An arginine on a loop between a serine and a phenylalanine is the landmark of this site, with several more arginines on a neighbouring stretch of chain. The target is toluene 4-monooxygenase protein C from Actinomycetes, and the binder is an antibody Fv.

Target sequence: MAWTDVASLDEVWEGDVLEVTAGAEQVLLAHLPGGALRAYQAVCPHSRFPLVNGAVEDGVLTCAAHHWEFDLATGESLNPSDCRLYSFPVRADGERIIVGIPPDGRRHYHRCRGDATAAPTGRRFS

Starting binder: VH: EVQLVESGGGLVQPGRSLRLSCTASGFTVSDYDMSWVRQAPGKGLEWVAEIKNYDSTIHTEYAESVKGRFTISRDDSKSIVYLQMNSLRTEDTALYYCTRDDEYDDDDGETSDEGMDVWGKGTTVTVSS VL: DIQMTQSPSSVSASVGDRVTITCRASQSVYFFLNWYQQKPGKAPKLLIYAIDNLESGVPSRFSGSGSGTDFTLTISSLQPEDFASYFCQQGMGNIYTFGGGTKVEME

Predicted complex (target, then binder):
């Protein structure tokens, strides 16, 4: 596991997401309510649209392209189900956020096929 | 053997319509994104349209140059992808390729997008007076 | 739409030469960048996907590199069968754009 310093904690507040670079990977950081950190693939597994441009409400990220919803605590899709974001190890070390990248020379990205648009939820997009 | 075979090209006058067909064999069409890509004589490649089609929702995308005039569709029971081309213009003159976009999952659940990994030989559309 | 600027438009080279072709995207395409080879009278053939992964059967003299907006295809030692046109292609958001192409021809 190759650990990379990618950001400070004050760059991503609780309830926010941030896209960072860790070596050759683009990574979506999520700072959850309650202080937990998560790190995921940067692009939507369905649309390839940047997840950082999605709407985040109550720990759920809604992709702006086709409105697929992901639980940021688990990386699993909620609407539709049966999809999962690829997840990287992440931790805080003091004020710094470090992300673990497998040293296997691969792109770490999960793709999901499904309906083009999830059912509307009324969430706002940024 | 995985194959794509295009048909339906021909010579037509501006303002007329043509329908192109792409017959797929050796794979399940509904498992893949399918596209049309065209190449004008002596020119480069231009993506035209893509379809990913599920019974409850149709997802299609179009190049701006053809939006509103062209419609991509498919018949999964026949393994055929169509391109309906309306209001044809002289600048639509090209060799039209059907393509398959592929992706690969490894044992760790990792996905690898392989681009347009299968191409047909193309069918020629000539739009002239 | 994302514009792909490919250069040079043509190159004259000899067998054994190192050939470098570049593509620049108008905005980040992450790793959704592919390269295709097209010989005269033939359909394009996928060479490289996701920046730097060789398609099955592609010789190791081909390599890809780059990130974000700037990408390079390299042929380390040109062979007679490599005289062809080469195209980059981006697949960001499932809307695809090809570069204008580079013709590699015998000097």
């Amino acid at each position: 596991m190759a650990w990379t310093d990618v950001a400070s904690l004050d760059e991503v507040w609780e309830g926010d997401v941030l896209e960072v670079t860790a070596g050759a990977e683009q990574v979506l950081l999520a700072h959850l309510p309650g202080g937990a950190l998560r790190a995921y693939q940067a692009v939507c597994p369905h649309s390839r649209f940047p997840l950082v441009n999605g709407a985040v409400e109550d720990g759920v990220l809604t992709c702006a392209a086709h409105h697929w919803e992901f639980d940021l605590a688990t990386g699993e899709s909620l609407n539709p189900s049966d999809c999962r974001l690829y997840s990287f190890p992440v931790r805080a070390d003091g004020e710094r956020i470090i992300v673990g990248i497998p040293p296997d020379g691969r792109r770490h990205y999960h793709r999901c096929r499904g309906d083009a648009t999830a059912a509307p939820t009324g969430r706002r997009f940024s | 053997e995985v194959q794509l075979v295009e048909s339906g090209g021909g010579l037509v006058q501006p303002g007329r319509s043509l329908r192109l067909s792409c017959t797929a064999s050796g794979f399940t069409v509904s498992d893949y994104d399918m596209s049309w890509v065209r190449q004008a004589p002596g020119k480069g490649l231009e993506w035209v349209a893509e379809i990913k089609n599920y019974d409850s929702t149709i997802h299609t995308e179009y190049a701006e140059s053809v939006k509103g005039r062209f419609t991509i569709s498919r018949d999964d029971s026949k393994s055929i992808v169509y391109l309906q081309m309306n209001s044809l213009r002289t600048e639509d003159t090209a060799l039209y390729y059907c393509t398959r976009d592929d992706e690969y999952d490894d044992d760790d659940g990792e996905t690898s997008d392989e681009g347009m990994d299968v191409w047909g030989k193309g069918t020629t559309v000539t739009v002239s007076s | 739409d994302i514009q792909m600027t490919q250069s040079p438009s043509s190159v004259s080279a000899s067998v054994g030469d190192r050939v470098t072709i570049t593509c620049r995207a108008s905005q980040s395409v992450y790793f959704f960048l592919n390269w295709y080879q097209q010989k005269p009278g033939k359909a394009p053939k996928l060479l490289i996907y996701a920046i730097d992964n060789l398609e099955s059967g592609v010789p190791s003299r081909f390599s890809g590199s780059g990130s974000g907006t700037d990408f390079t295809l390299t042929i380390s030692s040109l062979q007679p069968e490599d005289f062809a046109s080469y195209f980059c292609q981006q697949g960001m958001g499932n809307i695809y754009t090809f570069g204008g192409g580079t013709k590699v021809e015998m000097e």

Nothing here is measured: every structure and outcome is a computed prediction. H: and L: mark the binder's heavy and light chains, and unprefixed residues belong to the target. Numbering is sequential along each chain. Each design mutates the baseline, meaning the best binder so far.

## Design 1

Problem: Take H:glutamate 110 to leucine, H:threonine 111 to isoleucine and L:phenylalanine 31 to aspartate. Colleagues disagree over whether binding weakens. Your opinion?

Solution: It is predicted to weaken. In the baseline, H:Glu110 forms a salt bridge with Arg106, H:Thr111 hydrogen-bonds to the backbones of Tyr109 and Arg111, and L:Phe31 rests against Arg107 and Tyr109. The mutant cannot be placed reliably, so we cannot tell which change matters.

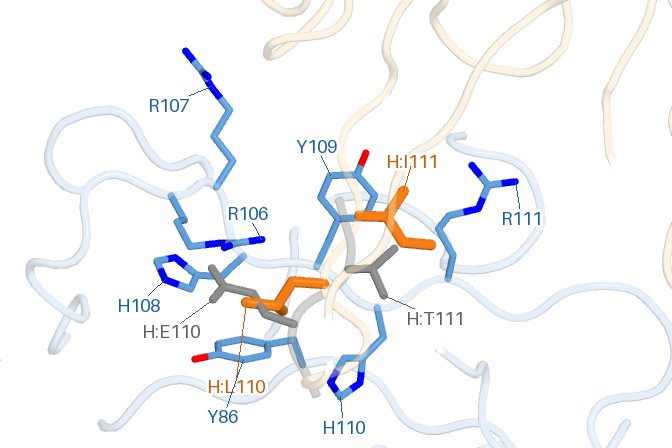
H:glutamate 110 to leucine and H:threonine 111 to isoleucine, with old side chains gray, new ones orange, and target residues including Arg106 and Tyr109 blue. Only one of the repeated predictions is pictured each time, with dashes for its possible hydrogen bonds; the text follows the consensus of the predictions, so the two can differ.

## Design 2

Problem: Is H:lysine 52 to arginine, with H:threonine 111 to aspartate and L:glycine 91 to serine, an upgrade?

Solution: No, the prediction is a sideways move, and the baseline stays. The binder shifts, and H:Arg52 gains a hydrogen bond to the His46 backbone but remains near the like-charged Arg111. H:Asp111 and L:Ser91 keep their backbone bonds to Tyr109 and Arg48 respectively, though H:Asp111 no longer packs against Tyr109. Gains and losses may cancel.

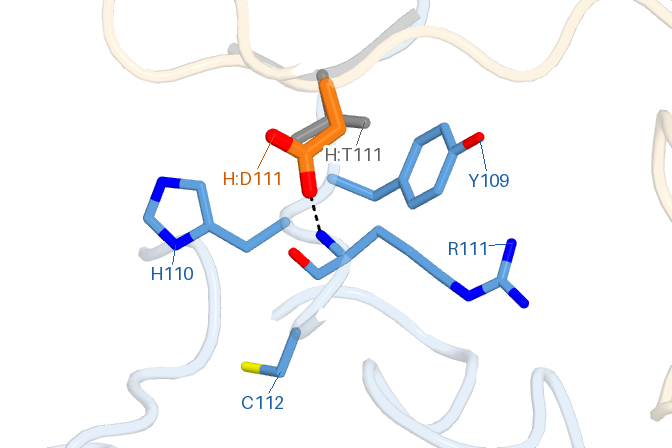
H:threonine 111 to aspartate, beside Tyr109 and Arg111.

## Design 3

Problem: How do H:threonine 111 to valine, H:aspartate 113 to valine and L:phenylalanine 31 to serine change affinity?

Solution: They probably leave it unchanged, by prediction, and are not kept. H:Val111 loses the threonine's hydrogen bonds and lies against Tyr109 and His110. H:Val113 trades a salt bridge with Arg48 for contact with Tyr109, while L:Ser31 retains only Arg107. New nonpolar contact may offset the lost polar bonds.

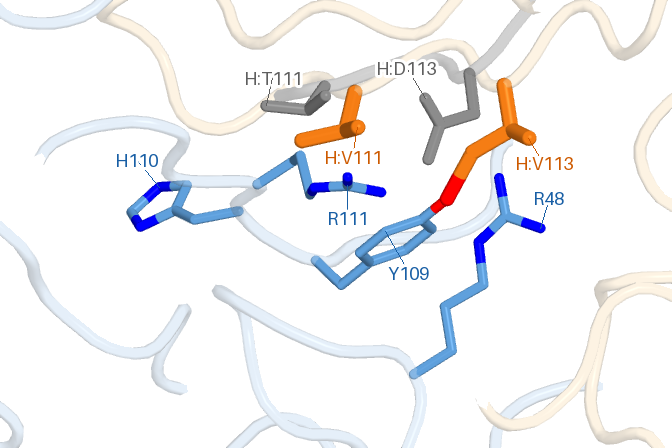
H:threonine 111 and H:aspartate 113 to valine, near Arg48 and Tyr109.

## Design 4

Problem: Up, down or flat: where does binding go with L:tyrosine 30 to valine and L:methionine 92 to asparagine?

Solution: Far down, in the prediction. L:Tyr30 hydrogen-bonds to Glu19 and covers Gln26, Ala42, Val43 and Pro50, and L:Met92 also leans on Pro50. No dependable pose emerges, but valine presumably cannot span that patch, and it has no hydroxyl for Glu19.

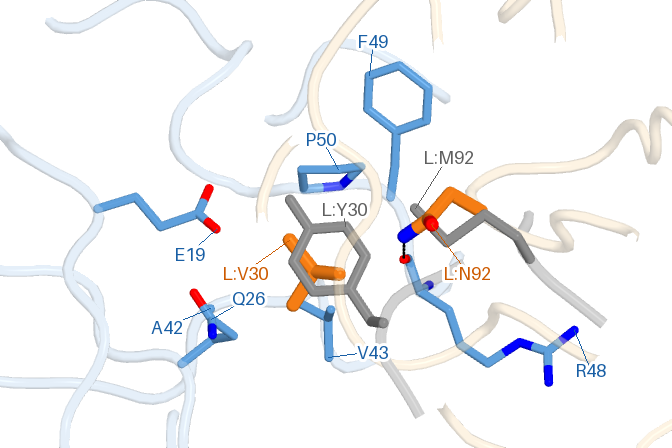
L:tyrosine 30 to valine and L:methionine 92 to asparagine, near Glu19, Val43 and Pro50.

## Design 5

Problem: Consider H:histidine 59 to isoleucine, H:threonine 111 to glutamine and L:phenylalanine 32 to serine. A colleague expects poorer binding. Do you?

Solution: No, predicted binding is comparable, so the baseline stands. H:Ile59 leaves Ala116, H:Gln111 meets Arg107 and Tyr109 without the old hydrogen bonds, and L:Ser32 only grazes Arg48. The pose moves, however, and H:Glu114 pairs with Arg48 and Arg111 as H:Asp113 releases Arg48, which may compensate.

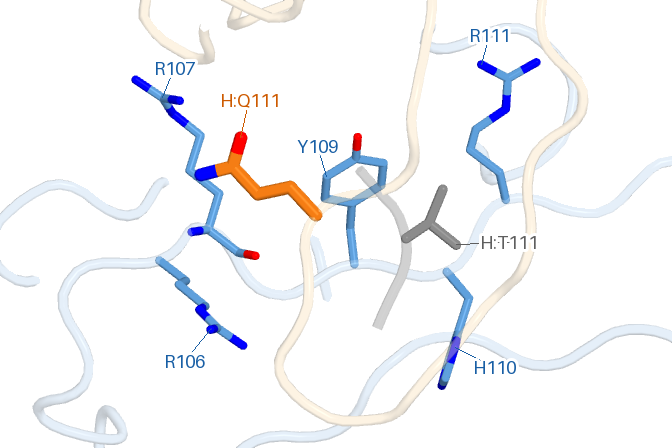
H:threonine 111 to glutamine, with Arg107, Tyr109 and Arg111.

## Design 6

Problem: Is H:threonine 111 to tyrosine, with L:tyrosine 30 to isoleucine, an upgrade?

Solution: No, it is a predicted downgrade. With no trustworthy pose, we can only infer why. A ring may crowd the spot where H:Thr111 meets the target backbone, and isoleucine cannot reproduce the hydrogen bond from L:Tyr30 to Glu19.

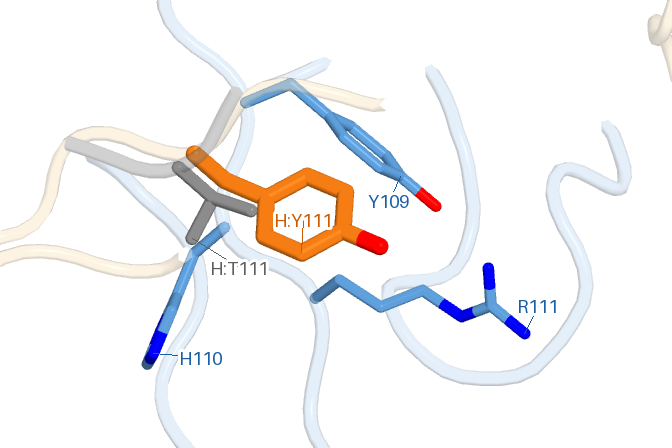
H:threonine 111 to tyrosine, beside Tyr109, His110 and Arg111.

## Design 7

Problem: How do L:tyrosine 30 to aspartate and L:methionine 92 to arginine change affinity?

Solution: They probably lower it, the prediction says. Both original residues touch Pro50, and the mutant's placement is uncertain. Charged side chains plausibly suit that nonpolar surface poorly, and aspartate could also repel Glu19.

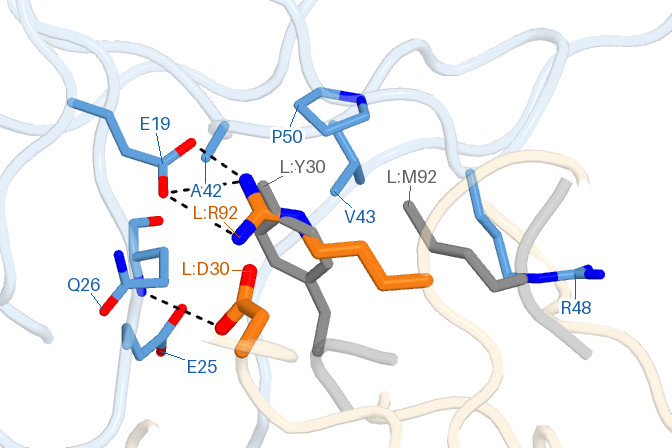
L:tyrosine 30 to aspartate and L:methionine 92 to arginine, near Glu19, Arg48 and Pro50.

## Design 8

Problem: Up, down or flat for H:serine 112 to threonine with H:aspartate 113 to leucine?

Solution: Predicted binding goes up, and this becomes the baseline. H:Leu113 packs against Arg48 where aspartate made a salt bridge. Arginine has a hydrocarbon stem and a flat face, so a nonpolar neighbour can suit it. H:Thr112 brushes Arg106, whereas serine had no steady contact. Nearby, H:Glu110 gains a hydrogen bond to Tyr86 and H:Thr111 loses one to Tyr109. Neither mutation can take the credit alone.

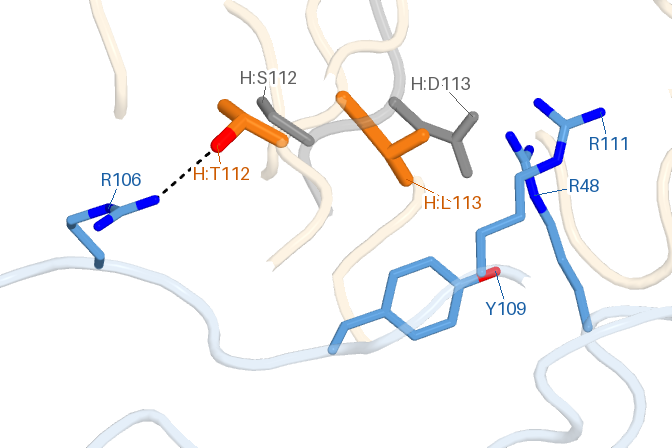
H:aspartate 113 to leucine and H:serine 112 to threonine, with Arg48 and Arg106.

## Design 9

Problem: Now L:tyrosine 30 to isoleucine and L:isoleucine 51 to threonine. One colleague expects weaker binding, another stronger. Whom do you back?

Solution: The first: predicted binding is far weaker. The complex does not settle into a reliable pose. L:Ile51 only skims Arg107 in the baseline, so losing the tyrosine's broad contact is the likelier cause.

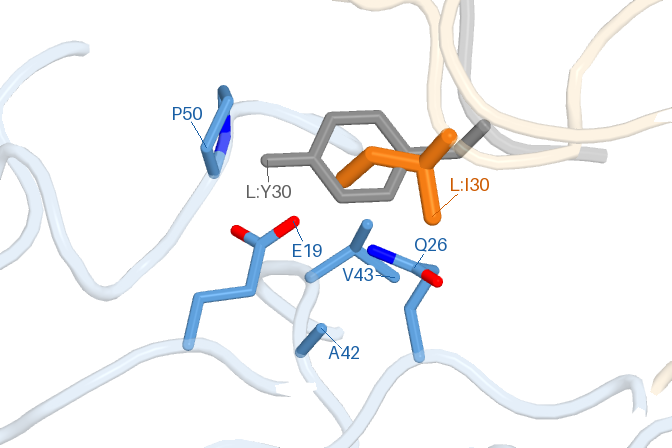
L:tyrosine 30 to isoleucine, among Glu19, Gln26 and Pro50.

## Design 10

Problem: Is H:lysine 52 to arginine, with H:tyrosine 54 to lysine and L:asparagine 94 to histidine, an upgrade?

Solution: Yes, it is a predicted upgrade, and all three carry forward. The pose shifts, and H:Arg52 hydrogen-bonds to the His46 backbone. H:Lys54 gives up the tyrosine's contact with Gly114, while L:His94 bonds to Arg48 as asparagine did. The His46 bond may help, but it also appears in Design 2 without a net gain, so the contacts explain this only partly.

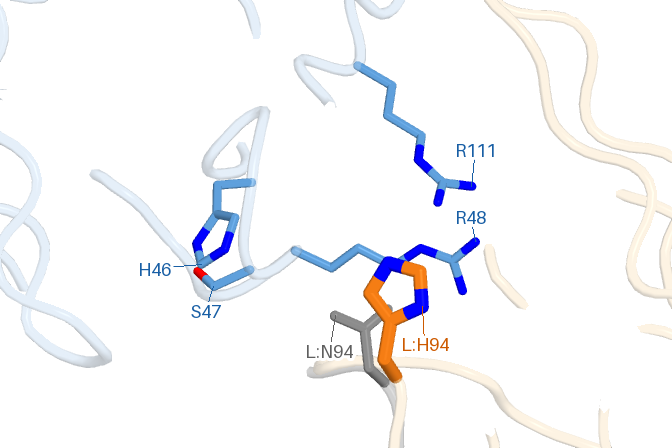
L:asparagine 94 to histidine, near His46, Ser47 and Arg48.

## Design 11

Problem: How do H:glutamate 110 to valine, L:phenylalanine 31 to glycine and L:histidine 94 to aspartate change affinity?

Solution: They probably raise it, by prediction, giving a new baseline. L:Asp94 touches Ser47 and forms salt bridges with Arg48 and Arg111. H:Val110 drops the glutamate's polar bonds and nestles against Tyr86, Arg106 and His108, while H:Asp108 picks up the bridge to Arg106, albeit near Asp104. H:Gly109 adds a backbone bond to His110. Together these seem to outweigh the packing lost with the L:Phe31 ring.

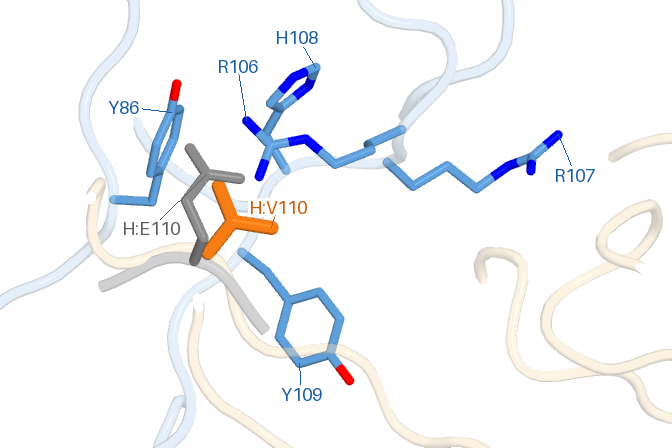
H:glutamate 110 to valine, with Tyr86, Arg106 and His108.

## Design 12

Problem: Up, down or flat for H:valine 110 to tryptophan, L:phenylalanine 32 to aspartate and L:glycine 91 to glutamate?

Solution: Predicted binding goes sharply down. No convincing pose results. Tryptophan may overfill the valine's niche, aspartate removes a ring lying against Val43, Arg48 and Tyr109, and glutamate may disturb the backbone bond to Arg48. Adding acids near arginines is evidently no guarantee.

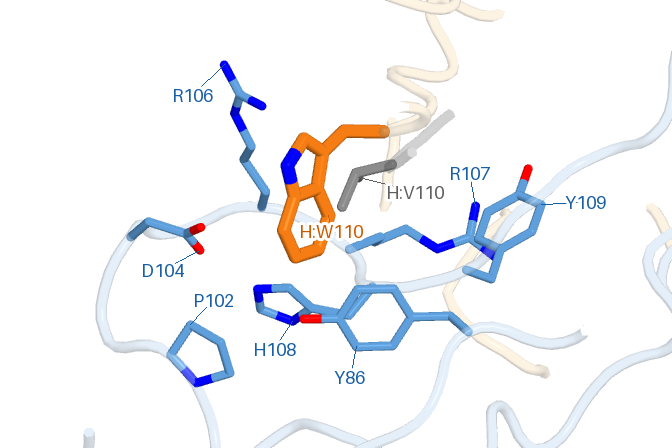
H:valine 110 to tryptophan, near Tyr86, Arg106 and His108.

## Design 13

Problem: Take H:serine 56 to glycine, L:tyrosine 30 to isoleucine and L:glycine 91 to tyrosine. A colleague asks whether binding suffers or benefits. Your view?

Solution: It is predicted to suffer greatly. L:Ile30 still touches Gln26, Ala42 and Val43 but loses Glu19 and Pro50. L:Tyr91 preserves the backbone bond to Arg48, and H:Gly56 gives up only glancing contacts. That points to L:Tyr30, although no design changes it alone.

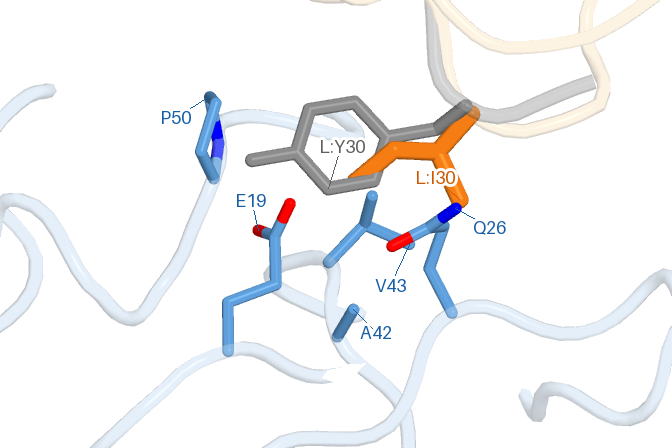
L:tyrosine 30 to isoleucine, with Glu19, Ala42, Val43 and Pro50.

## Design 14

Problem: Is H:asparagine 53 to serine, with H:threonine 111 to valine, an upgrade?

Solution: No, it is a large predicted downgrade. H:Ser53 gains a hydrogen bond to Arg113. H:Val111 keeps its backbone pairing with Tyr109 but, lacking a hydroxyl, loses the bond to the Arg111 backbone. Bonds from H:Gly109 to His110 and L:Ala50 to Arg107 also vanish. Design 3 tolerates this valine, so any cost probably depends on its surroundings.

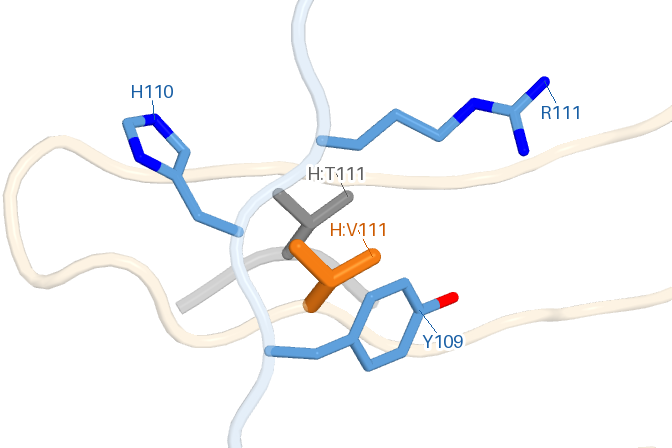
H:threonine 111 to valine, beside Tyr109, His110 and Arg111.

## What the target wants

The best binder is Design 11, which includes the mutations kept from Designs 8 and 10. It is predicted to bind far better than the start, with a confidently modelled interface.

Final binder: VH: EVQLVESGGGLVQPGRSLRLSCTASGFTVSDYDMSWVRQAPGKGLEWVAEIRNKDSTIHTEYAESVKGRFTISRDDSKSIVYLQMNSLRTEDTALYYCTRDDEYDDDDGVTTLEGMDVWGKGTTVTVSS VL: DIQMTQSPSSVSASVGDRVTITCRASQSVYGFLNWYQQKPGKAPKLLIYAIDNLESGVPSRFSGSGSGTDFTLTISSLQPEDFASYFCQQGMGDIYTFGGGTKVEME

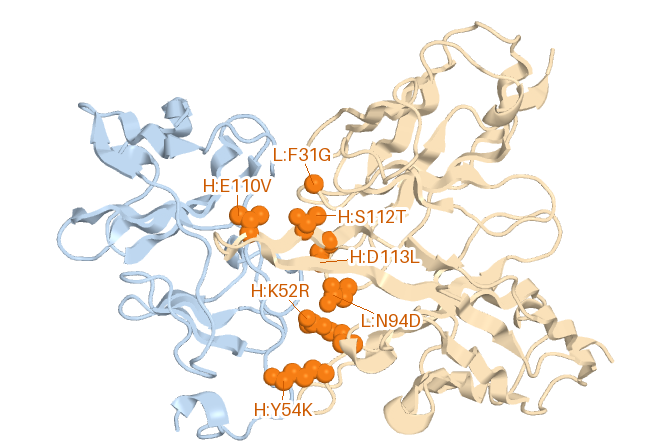
The final complex, with the target pale blue, the binder pale orange and side chains that differ from the start as orange spheres.

The predictions favor keeping L:Tyr30, whose ring and hydroxyl span the patch from Glu19 to Pro50. Around Arg48 they favor mixed chemistry: an acid at L:94 that also reaches Arg111, and nonpolar packing from H:Leu113, L:Phe32 and L:Met92. They also favor a compact nonpolar residue at H:110, threonine at H:111 along the target backbone, and arginine at H:52 reaching His46.

They argue against replacing L:Tyr30 with a smaller residue, and against combining bulk at H:110 with acids at L:32 and L:91. Because the mutations always come in groups, each preference remains an inference.